Researcher: An aspartate sits on a helix beside a run of hydrophobic side chains in our target, a PqqD family protein from Rhodospirillum rubrum. The binder is a nanobody, numbered sequentially along its chain.

The target sequence is MERRPDHSKDFAFMITLASRIAIRPGLMAREIDDEMVMMDIESGQYFTLDGVGTEVWRLLGQPIQVSTLGDRLMELYEGDRTAIDADLLRFLESLLEKRLIEIRP

The starting nanobody is QVQLVESGGGLVQPRGSLRLSCAASGFTFSDYWMSWYRQAPGKEREMVSTIFSSGSSTNYSDSVKGRFTISRDNAKNTVYLHMNSLKPEDTAVYYCNAGNAIPPPWGQGTQVTVSS

Folding the sequences together gives this model.
Amino acid sequence: MERRPDHSKDFAFMITLASRIAIRPGLMAREIDDEMVMMDIESGQYFTLDGVGTEVWRLLGQPIQVSTLGDRLMELYEGDRTAIDADLLRFLESLLEKRLIEIRP
Amino acid sequence: QVQLVESGGGLVQPRGSLRLSCAASGFTFSDYWMSWYRQAPGKEREMVSTIFSSGSSTNYSDSVKGRFTISRDNAKNTVYLHMNSLKPEDTAVYYCNAGNAIPPPWGQGTQVTVSS
Repeated sequence: MERRPDHSKDFAFMITLASRIAIRPGLMAREIDDEMVMMDIESGQYFTLDGVGTEVWRLLGQPIQVSTLGDRLMELYEGDRTAIDADLLRFLESLLEKRLIEIRP
Repeated sequence: QVQLVESGGGLVQPRGSLRLSCAASGFTFSDYWMSWYRQAPGKEREMVSTIFSSGSSTNYSDSVKGRFTISRDNAKNTVYLHMNSLKPEDTAVYYCNAGNAIPPPWGQGTQVTVSS
């Protein structure tokens, strides 16, 4: 019989490779020379991304499954898929924490 | 507090070599992809190279591919840029950043000057 997971300990991984994510409504964004500048319309807070972060944001133009984001990153970067997925998941958790993206059903 | 400190720049002759270093503190370095950028006077800052957190995945701009090598030492919280076959067009201030931070922190830069 499987041990019942402790619900409080599962919090650290809100996003999985199976998750579908989208840019949160209420943001303005402009790409300038491979940098992404975003503003939360309500709070006026600014956020910036560059490099790989800008590439990920471009790919979020429509709701997308995280594993599909990983596929697209493998087209752009050489290396180990598992390592790229790990960095991608950490980055997406940071975007979620900043309320820049949301998880869709 | 987050700090990134670049070093290793200098004056070098064409076809010479330099190794740049970027020492990081104030965050969990091993969780972050790191990038080198450069900015020449009067030009926009451009990406040079990126290395993912494990060190196993990298990317290079076309202008430096085959000449520059990015690497990292997670035990020393340091990312490196090994620059070979330097050209005058590589003259710039070189910056590192922690690319998946929001916003990405930047160092103060280190000057590389390649003169004939």

How do they meet?

Modeller: All structures and binding effects here are computed, and would need experiments to confirm them. That aspartate, target D87, hydrogen-bonds with binder S53. Binder W33 and F52 cover the neighbouring patch, formed by target V52, Y77, I84 and F91. CDR2 also follows the target's E78 to D80 loop, while CDR3 reaches from target F47 across to K98.

Researcher: The first candidate is S56K in CDR2, where the serine only grazes target E78, G79, D80 and A83. What does lysine do?

Modeller: Predicted binding is essentially unchanged. The lysine brushes target G79 and D80 without forming a salt bridge, so its charge seems to go unused. Serine stays.

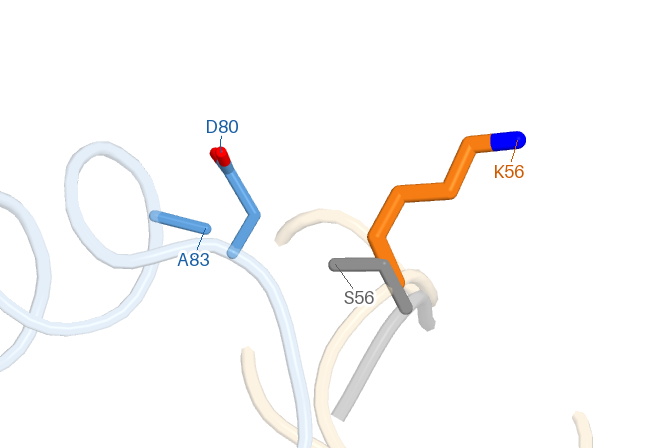
Binder S56K near target D80 and A83, with the old side chain gray, the new one orange and target residues blue. These views use one predicted model apiece and draw its polar contacts as dashes; the text counts only contacts that most of the models share.

Researcher: What about S30E with S53Y? Binder S30 has no stable contact, while S53 hydrogen-bonds to target D87 and R90.

Modeller: Predicted affinity falls sharply, and no reliable pose emerges. Tyrosine probably cannot fit where the small serine bonds to target D87, though the glutamate may contribute.

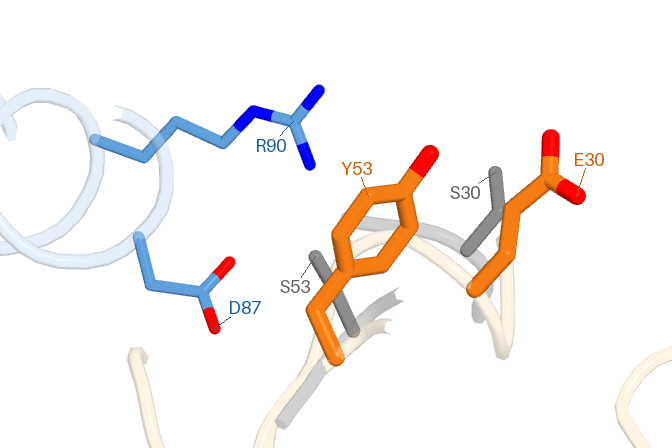
Binder S53Y and S30E, with target D87 and R90.

Researcher: And S30V with F52H? Binder S30 is the same free serine, and F52 rests on target V52, Y77, I84 and D87.

Modeller: The pair is strongly disfavored by the calculation, which cannot place the nanobody with confidence. A smaller, more polar ring plausibly covers that hydrophobic patch poorly, but the substitutions are not separated.

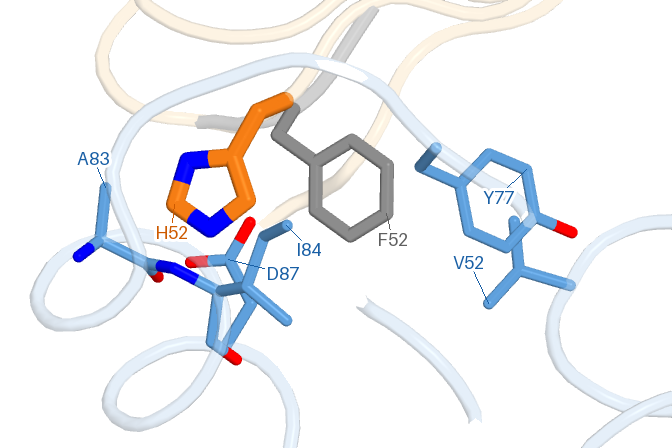
Binder F52H laid onto the earlier pose, with target V52, Y77, I84 and D87.

Researcher: Next come S56W and N100M. Binder S56 skims the target's acidic loop, and N100 in CDR3 lies against target F91.

Modeller: This candidate comes out behind in the prediction. The tryptophan still only skims the loop, the methionine leaves target F91 for faint contact with T48 and L49, and binder N97 loses its hydrogen bond to target D50. Neither larger side chain seems to find a surface to bury against.

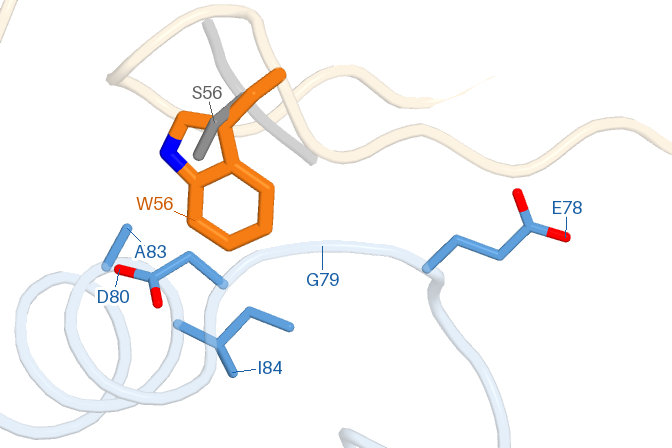
Binder S56W beside target E78, G79, D80 and A83.

Researcher: Suppose S56W is paired with W33M instead? Binder W33, in CDR1, lies across target V52, D87 and F91.

Modeller: That is computed to be very unfavorable, with no dependable pose. The previous candidate kept its pose with S56W, so suspicion falls on W33M. A flexible methionine would struggle to replace the broad indole ring.

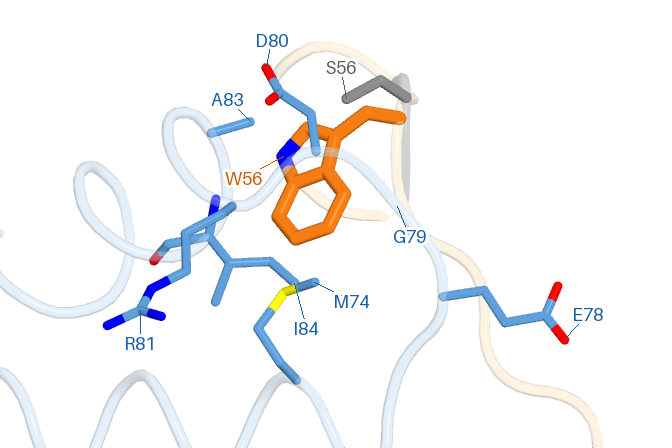
Binder S56W laid onto the earlier pose, near target E78, G79, D80 and A83.

Researcher: How does S57K fare alone? Binder S57 hydrogen-bonds to the backbone of target E78 and D80 and sits against I84.

Modeller: Predicted binding is greatly reduced, and the pose becomes uncertain. Acidic neighbours might seem to invite lysine, but the serine is tucked close to the target backbone, where a long side chain probably has no room.

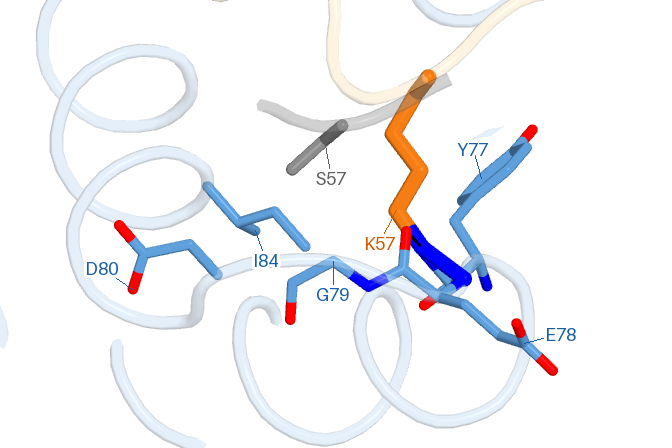
Binder S57K among target Y77, E78, D80 and I84.

Researcher: Then Y32W in CDR1, where the tyrosine has no lasting contact with the target?

Modeller: Predicted affinity rises, and this becomes the running best. The tryptophan only lightly touches target D87, while the hydrogen bond to target D50 passes from binder N97 to W33. The larger ring may settle its neighbour, although the contacts do not fully explain the gain.

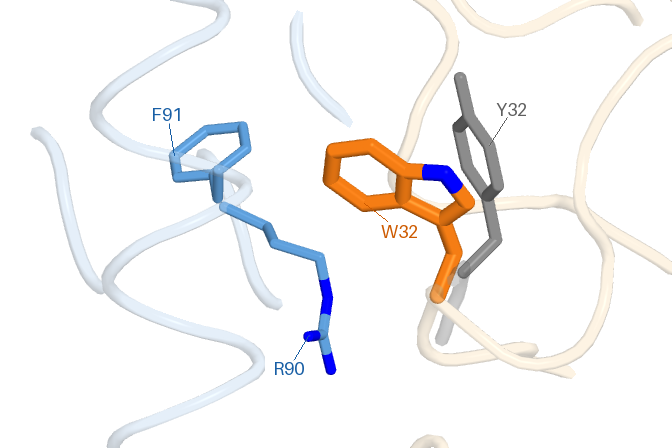
Binder Y32W near target R90 and F91.

Researcher: With Y32W carried forward, what about P104I? This CDR3 proline lies on target T48, L49 and D50.

Modeller: The candidate comes out about level in the prediction and is not kept. The isoleucine makes no stable contact, and binder I102 lets go of target F47, L49 and L95, while binder A101 meets target K98. This end of CDR3 seems able to rearrange at little cost.

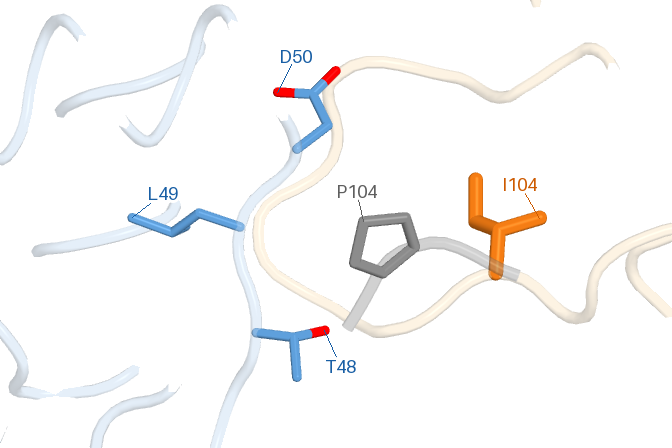
Binder P104I beside target T48, L49 and D50.

Researcher: Now T50D with S57L. Binder T50 touches target V52, and binder S57 bonds to the backbone of target D80 and touches I84.

Modeller: Together they are computed to be highly unfavorable, leaving no trustworthy pose. Either could be responsible: aspartate would put a charge against a valine, and leucine may crowd the target loop as lysine probably does.

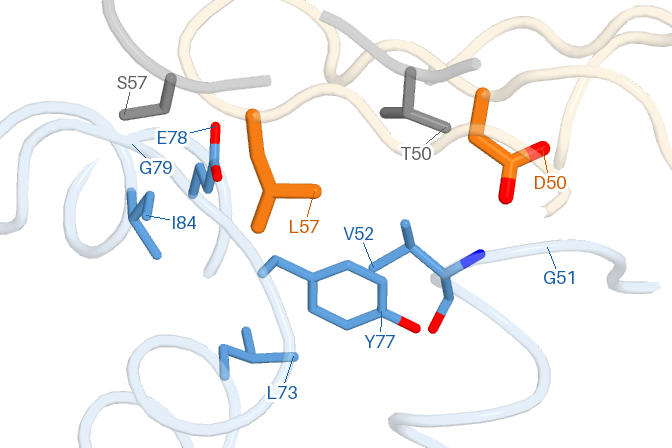
Binder S57L and T50D, with target V52, Y77, E78 and I84.

Researcher: What if T58P accompanies P104I? Binder T58 shares a backbone hydrogen bond with target E78, and binder P104 rests on target T48 to D50.

Modeller: Predicted affinity falls steeply. Neither new residue holds a contact, binder S57 comes off target I84, and binder I102 comes off target L95. Since P104I alone is neutral, T58P is the likely cause. Proline lacks an amide hydrogen and restricts the backbone, which would disrupt pairing with the target loop.

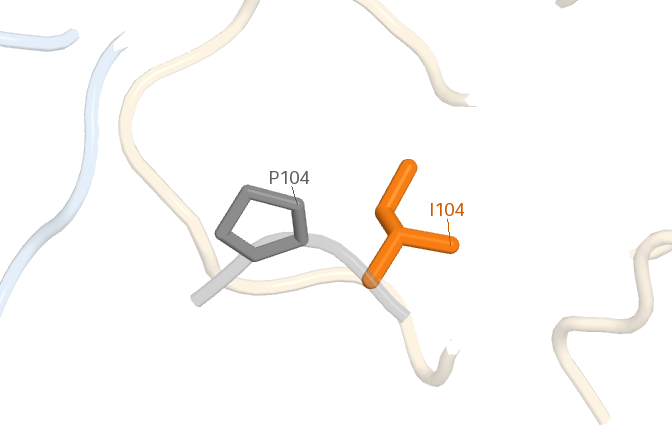
Binder P104I, with the old binder laid onto the new pose and no target residue near enough to draw.

Researcher: And G99N? That CDR3 glycine makes only glancing contact with target D50 and F91.

Modeller: It comes out far behind in the prediction. Asparagine touches the same residues just as faintly, but binder W33 loses its bond to target D50 and binder P104 leaves target L49. The loop may need glycine's small size or backbone freedom.

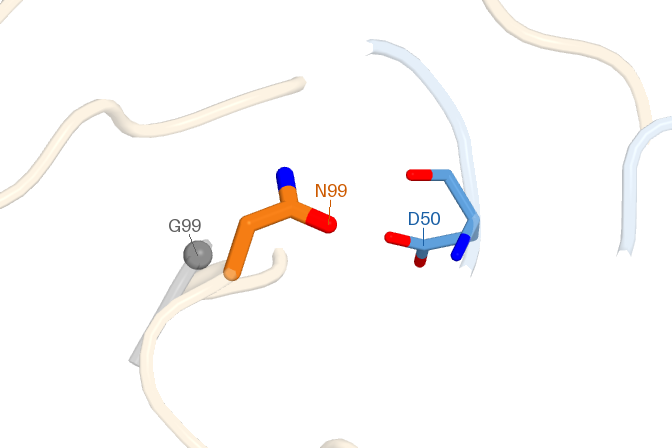
Binder G99N next to target D50.

Researcher: Next, S57A with N100D. In the running best, binder S57 bonds to the backbone of target D80 and touches I84, while binder N100 has no persistent contact.

Modeller: The pair is favored by the calculation, and both join the running best. Alanine fits against target G79 and I84, and the aspartate gains a hydrogen bond to target S94 and a salt bridge with K98. Backbone bonds also appear from binder S56 to target D80 and from binder A101 to target T48, although binder I102 and P104 lose some packing. A snug fit and charge pairing could both help, so neither substitution gets sole credit.

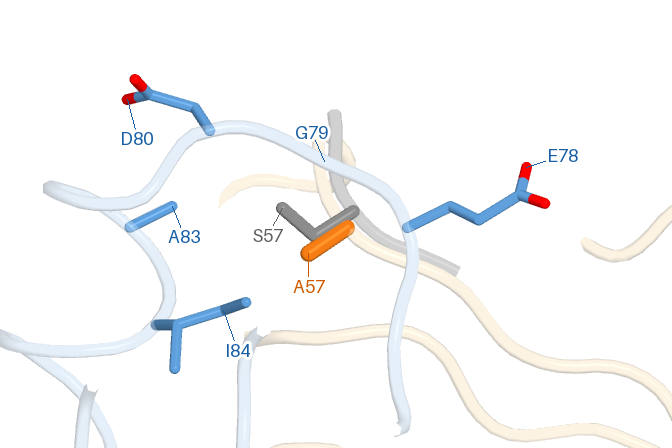
Binder S57A beside target G79, D80 and I84.

Researcher: From there, S54T with A57F? Binder S54 just reaches target A83, and binder A57 nestles against target G79 and I84.

Modeller: Predicted binding is severely reduced, with no convincing pose. Threonine's share is unknown, but phenylalanine follows the pattern of lysine and leucine, suggesting that binder position 57 has room only for something small.

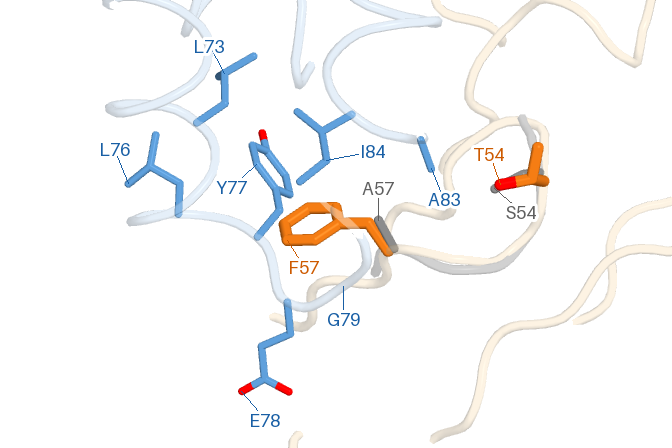
Binder A57F and S54T laid onto the earlier pose, with target Y77, G79, A83 and I84.

Researcher: What about S53L alone? Binder S53 hydrogen-bonds to target D87 through both its backbone and its hydroxyl.

Modeller: The calculation strongly disfavors it. Leucine lies against target R90, and binder S54 takes over the bonds to target D87. Binder D31 loses its hold on target R90, and binder Y37 its bond to target G51. The bulkier, nonpolar side chain appears to shift the whole fit.

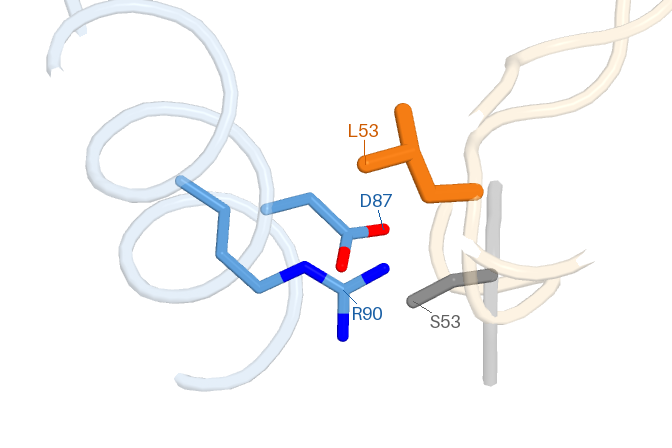
Binder S53L with target D87 and R90.

Researcher: S56K comes up again, now that binder S56 has a backbone hydrogen bond with target D80. What happens?

Modeller: This time it is computed to be favorable, and it enters the running best. Lysine keeps the backbone bond and adds no new contact. With the loop held against target D80, general attraction to the acidic surface may count for more, though no salt bridge supports that inference. A substitution's effect can depend on the rest of the design.

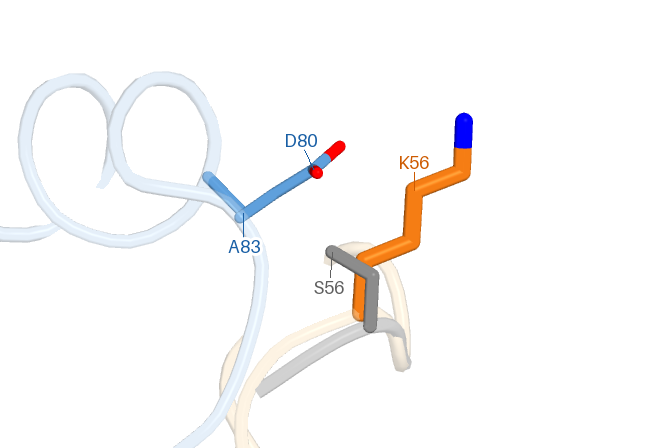
Binder S56K near target D80 and A83.

Researcher: And N59Y? Binder N59 hydrogen-bonds to the backbone of target L76 and leans on Y77.

Modeller: Predicted affinity holds about steady, so asparagine remains. Tyrosine keeps the contact with target Y77 but gives up the hydrogen bond. Binder M47 gains contact with target G51 while binder T50 leaves target Y77, so gains and losses may cancel.

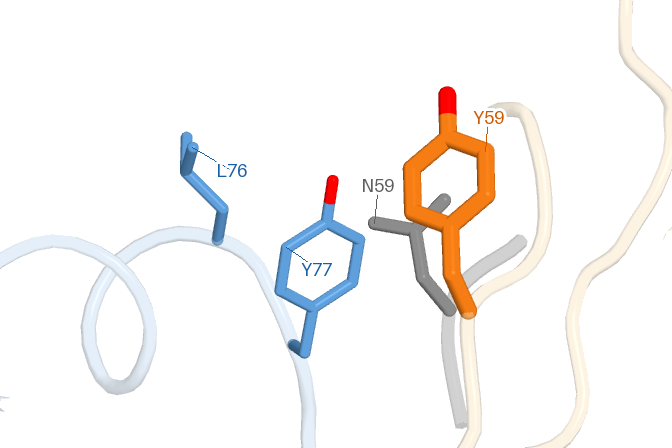
Binder N59Y beside target L76 and Y77.

Researcher: How about S54Y with P103I? Binder S54 is at the fringe of target A83, and binder P103 sits on target T48.

Modeller: That candidate falls well behind in the prediction, by a large margin. Isoleucine covers target T48 and L49, and tyrosine grazes target R90. However, binder W33 loses target D87 and binder T50 loses target Y77. Added bulk at the edges may disturb the centre, though either substitution could be at fault.

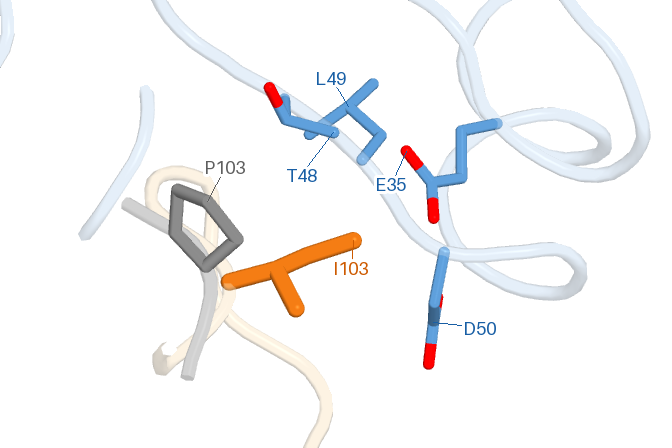
Binder P103I with target E35, T48, L49 and D50.

Researcher: What of W32Y with K56S, restoring both starting residues? Binder W32 now rests on target R90 and S94, and binder K56 pairs with the backbone of target D80.

Modeller: Predicted binding is reduced. Tyrosine has no stable contact, and serine only skims the loop. Binder W33 hands its bond with target D50 back to binder N97, and binder D100 loses its bond to target S94 while meeting F91. This agrees with the earlier gains from each substitution, so both stay.

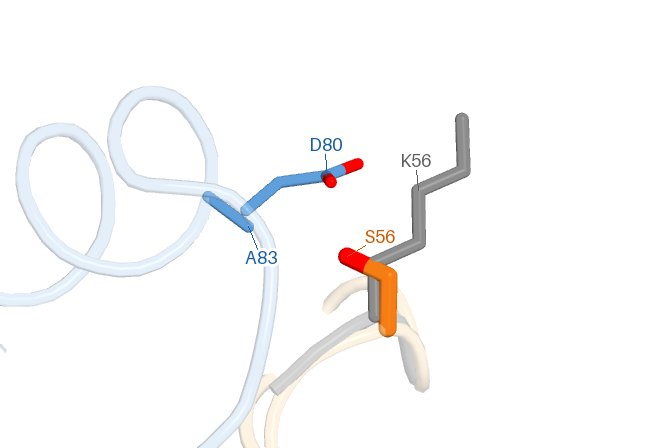
Binder K56S near target D80 and A83.

Researcher: Which design is best overall?

Modeller: The one carrying Y32W, S56K, S57A and N100D. It comes out far ahead of the start in the prediction, with a confidently modelled interface.

Its sequence is QVQLVESGGGLVQPRGSLRLSCAASGFTFSDWWMSWYRQAPGKEREMVSTIFSSGKATNYSDSVKGRFTISRDNAKNTVYLHMNSLKPEDTAVYYCNAGDAIPPPWGQGTQVTVSS

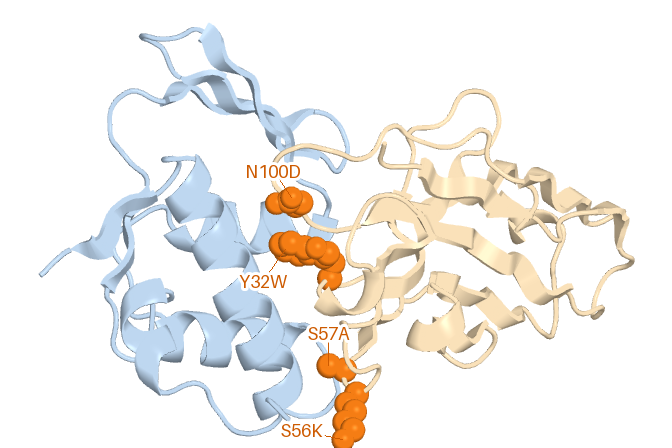
The final complex, with the target pale blue, the binder pale orange and side chains that differ from the start as orange spheres.

Researcher: So what does this target want from a binder?

Modeller: The predictions favor aromatic cover over target V52, Y77, I84 and F91, supplied by binder W33 and F52, and a small hydrogen-bonding residue at binder position 53 for target D87. Along the target's E78 to D80 loop they favor backbone pairing through binder positions 56 and 58, with a small residue at 57 and, once that pairing is present, lysine at 56.

On the target's R90 to K98 stretch, they favor tryptophan at binder position 32 and acidic partners for the basic residues: binder D31 for target R90, and binder D100 for target K98, though D100 is seen only together with A57. Binder G99 is best left as glycine, while positions 59 and 104 tolerate the substitutions tried. The predictions argue against bulk at binder positions 53 and 57, proline at 58, and, less certainly, replacing the central aromatic rings or putting a charge against target V52.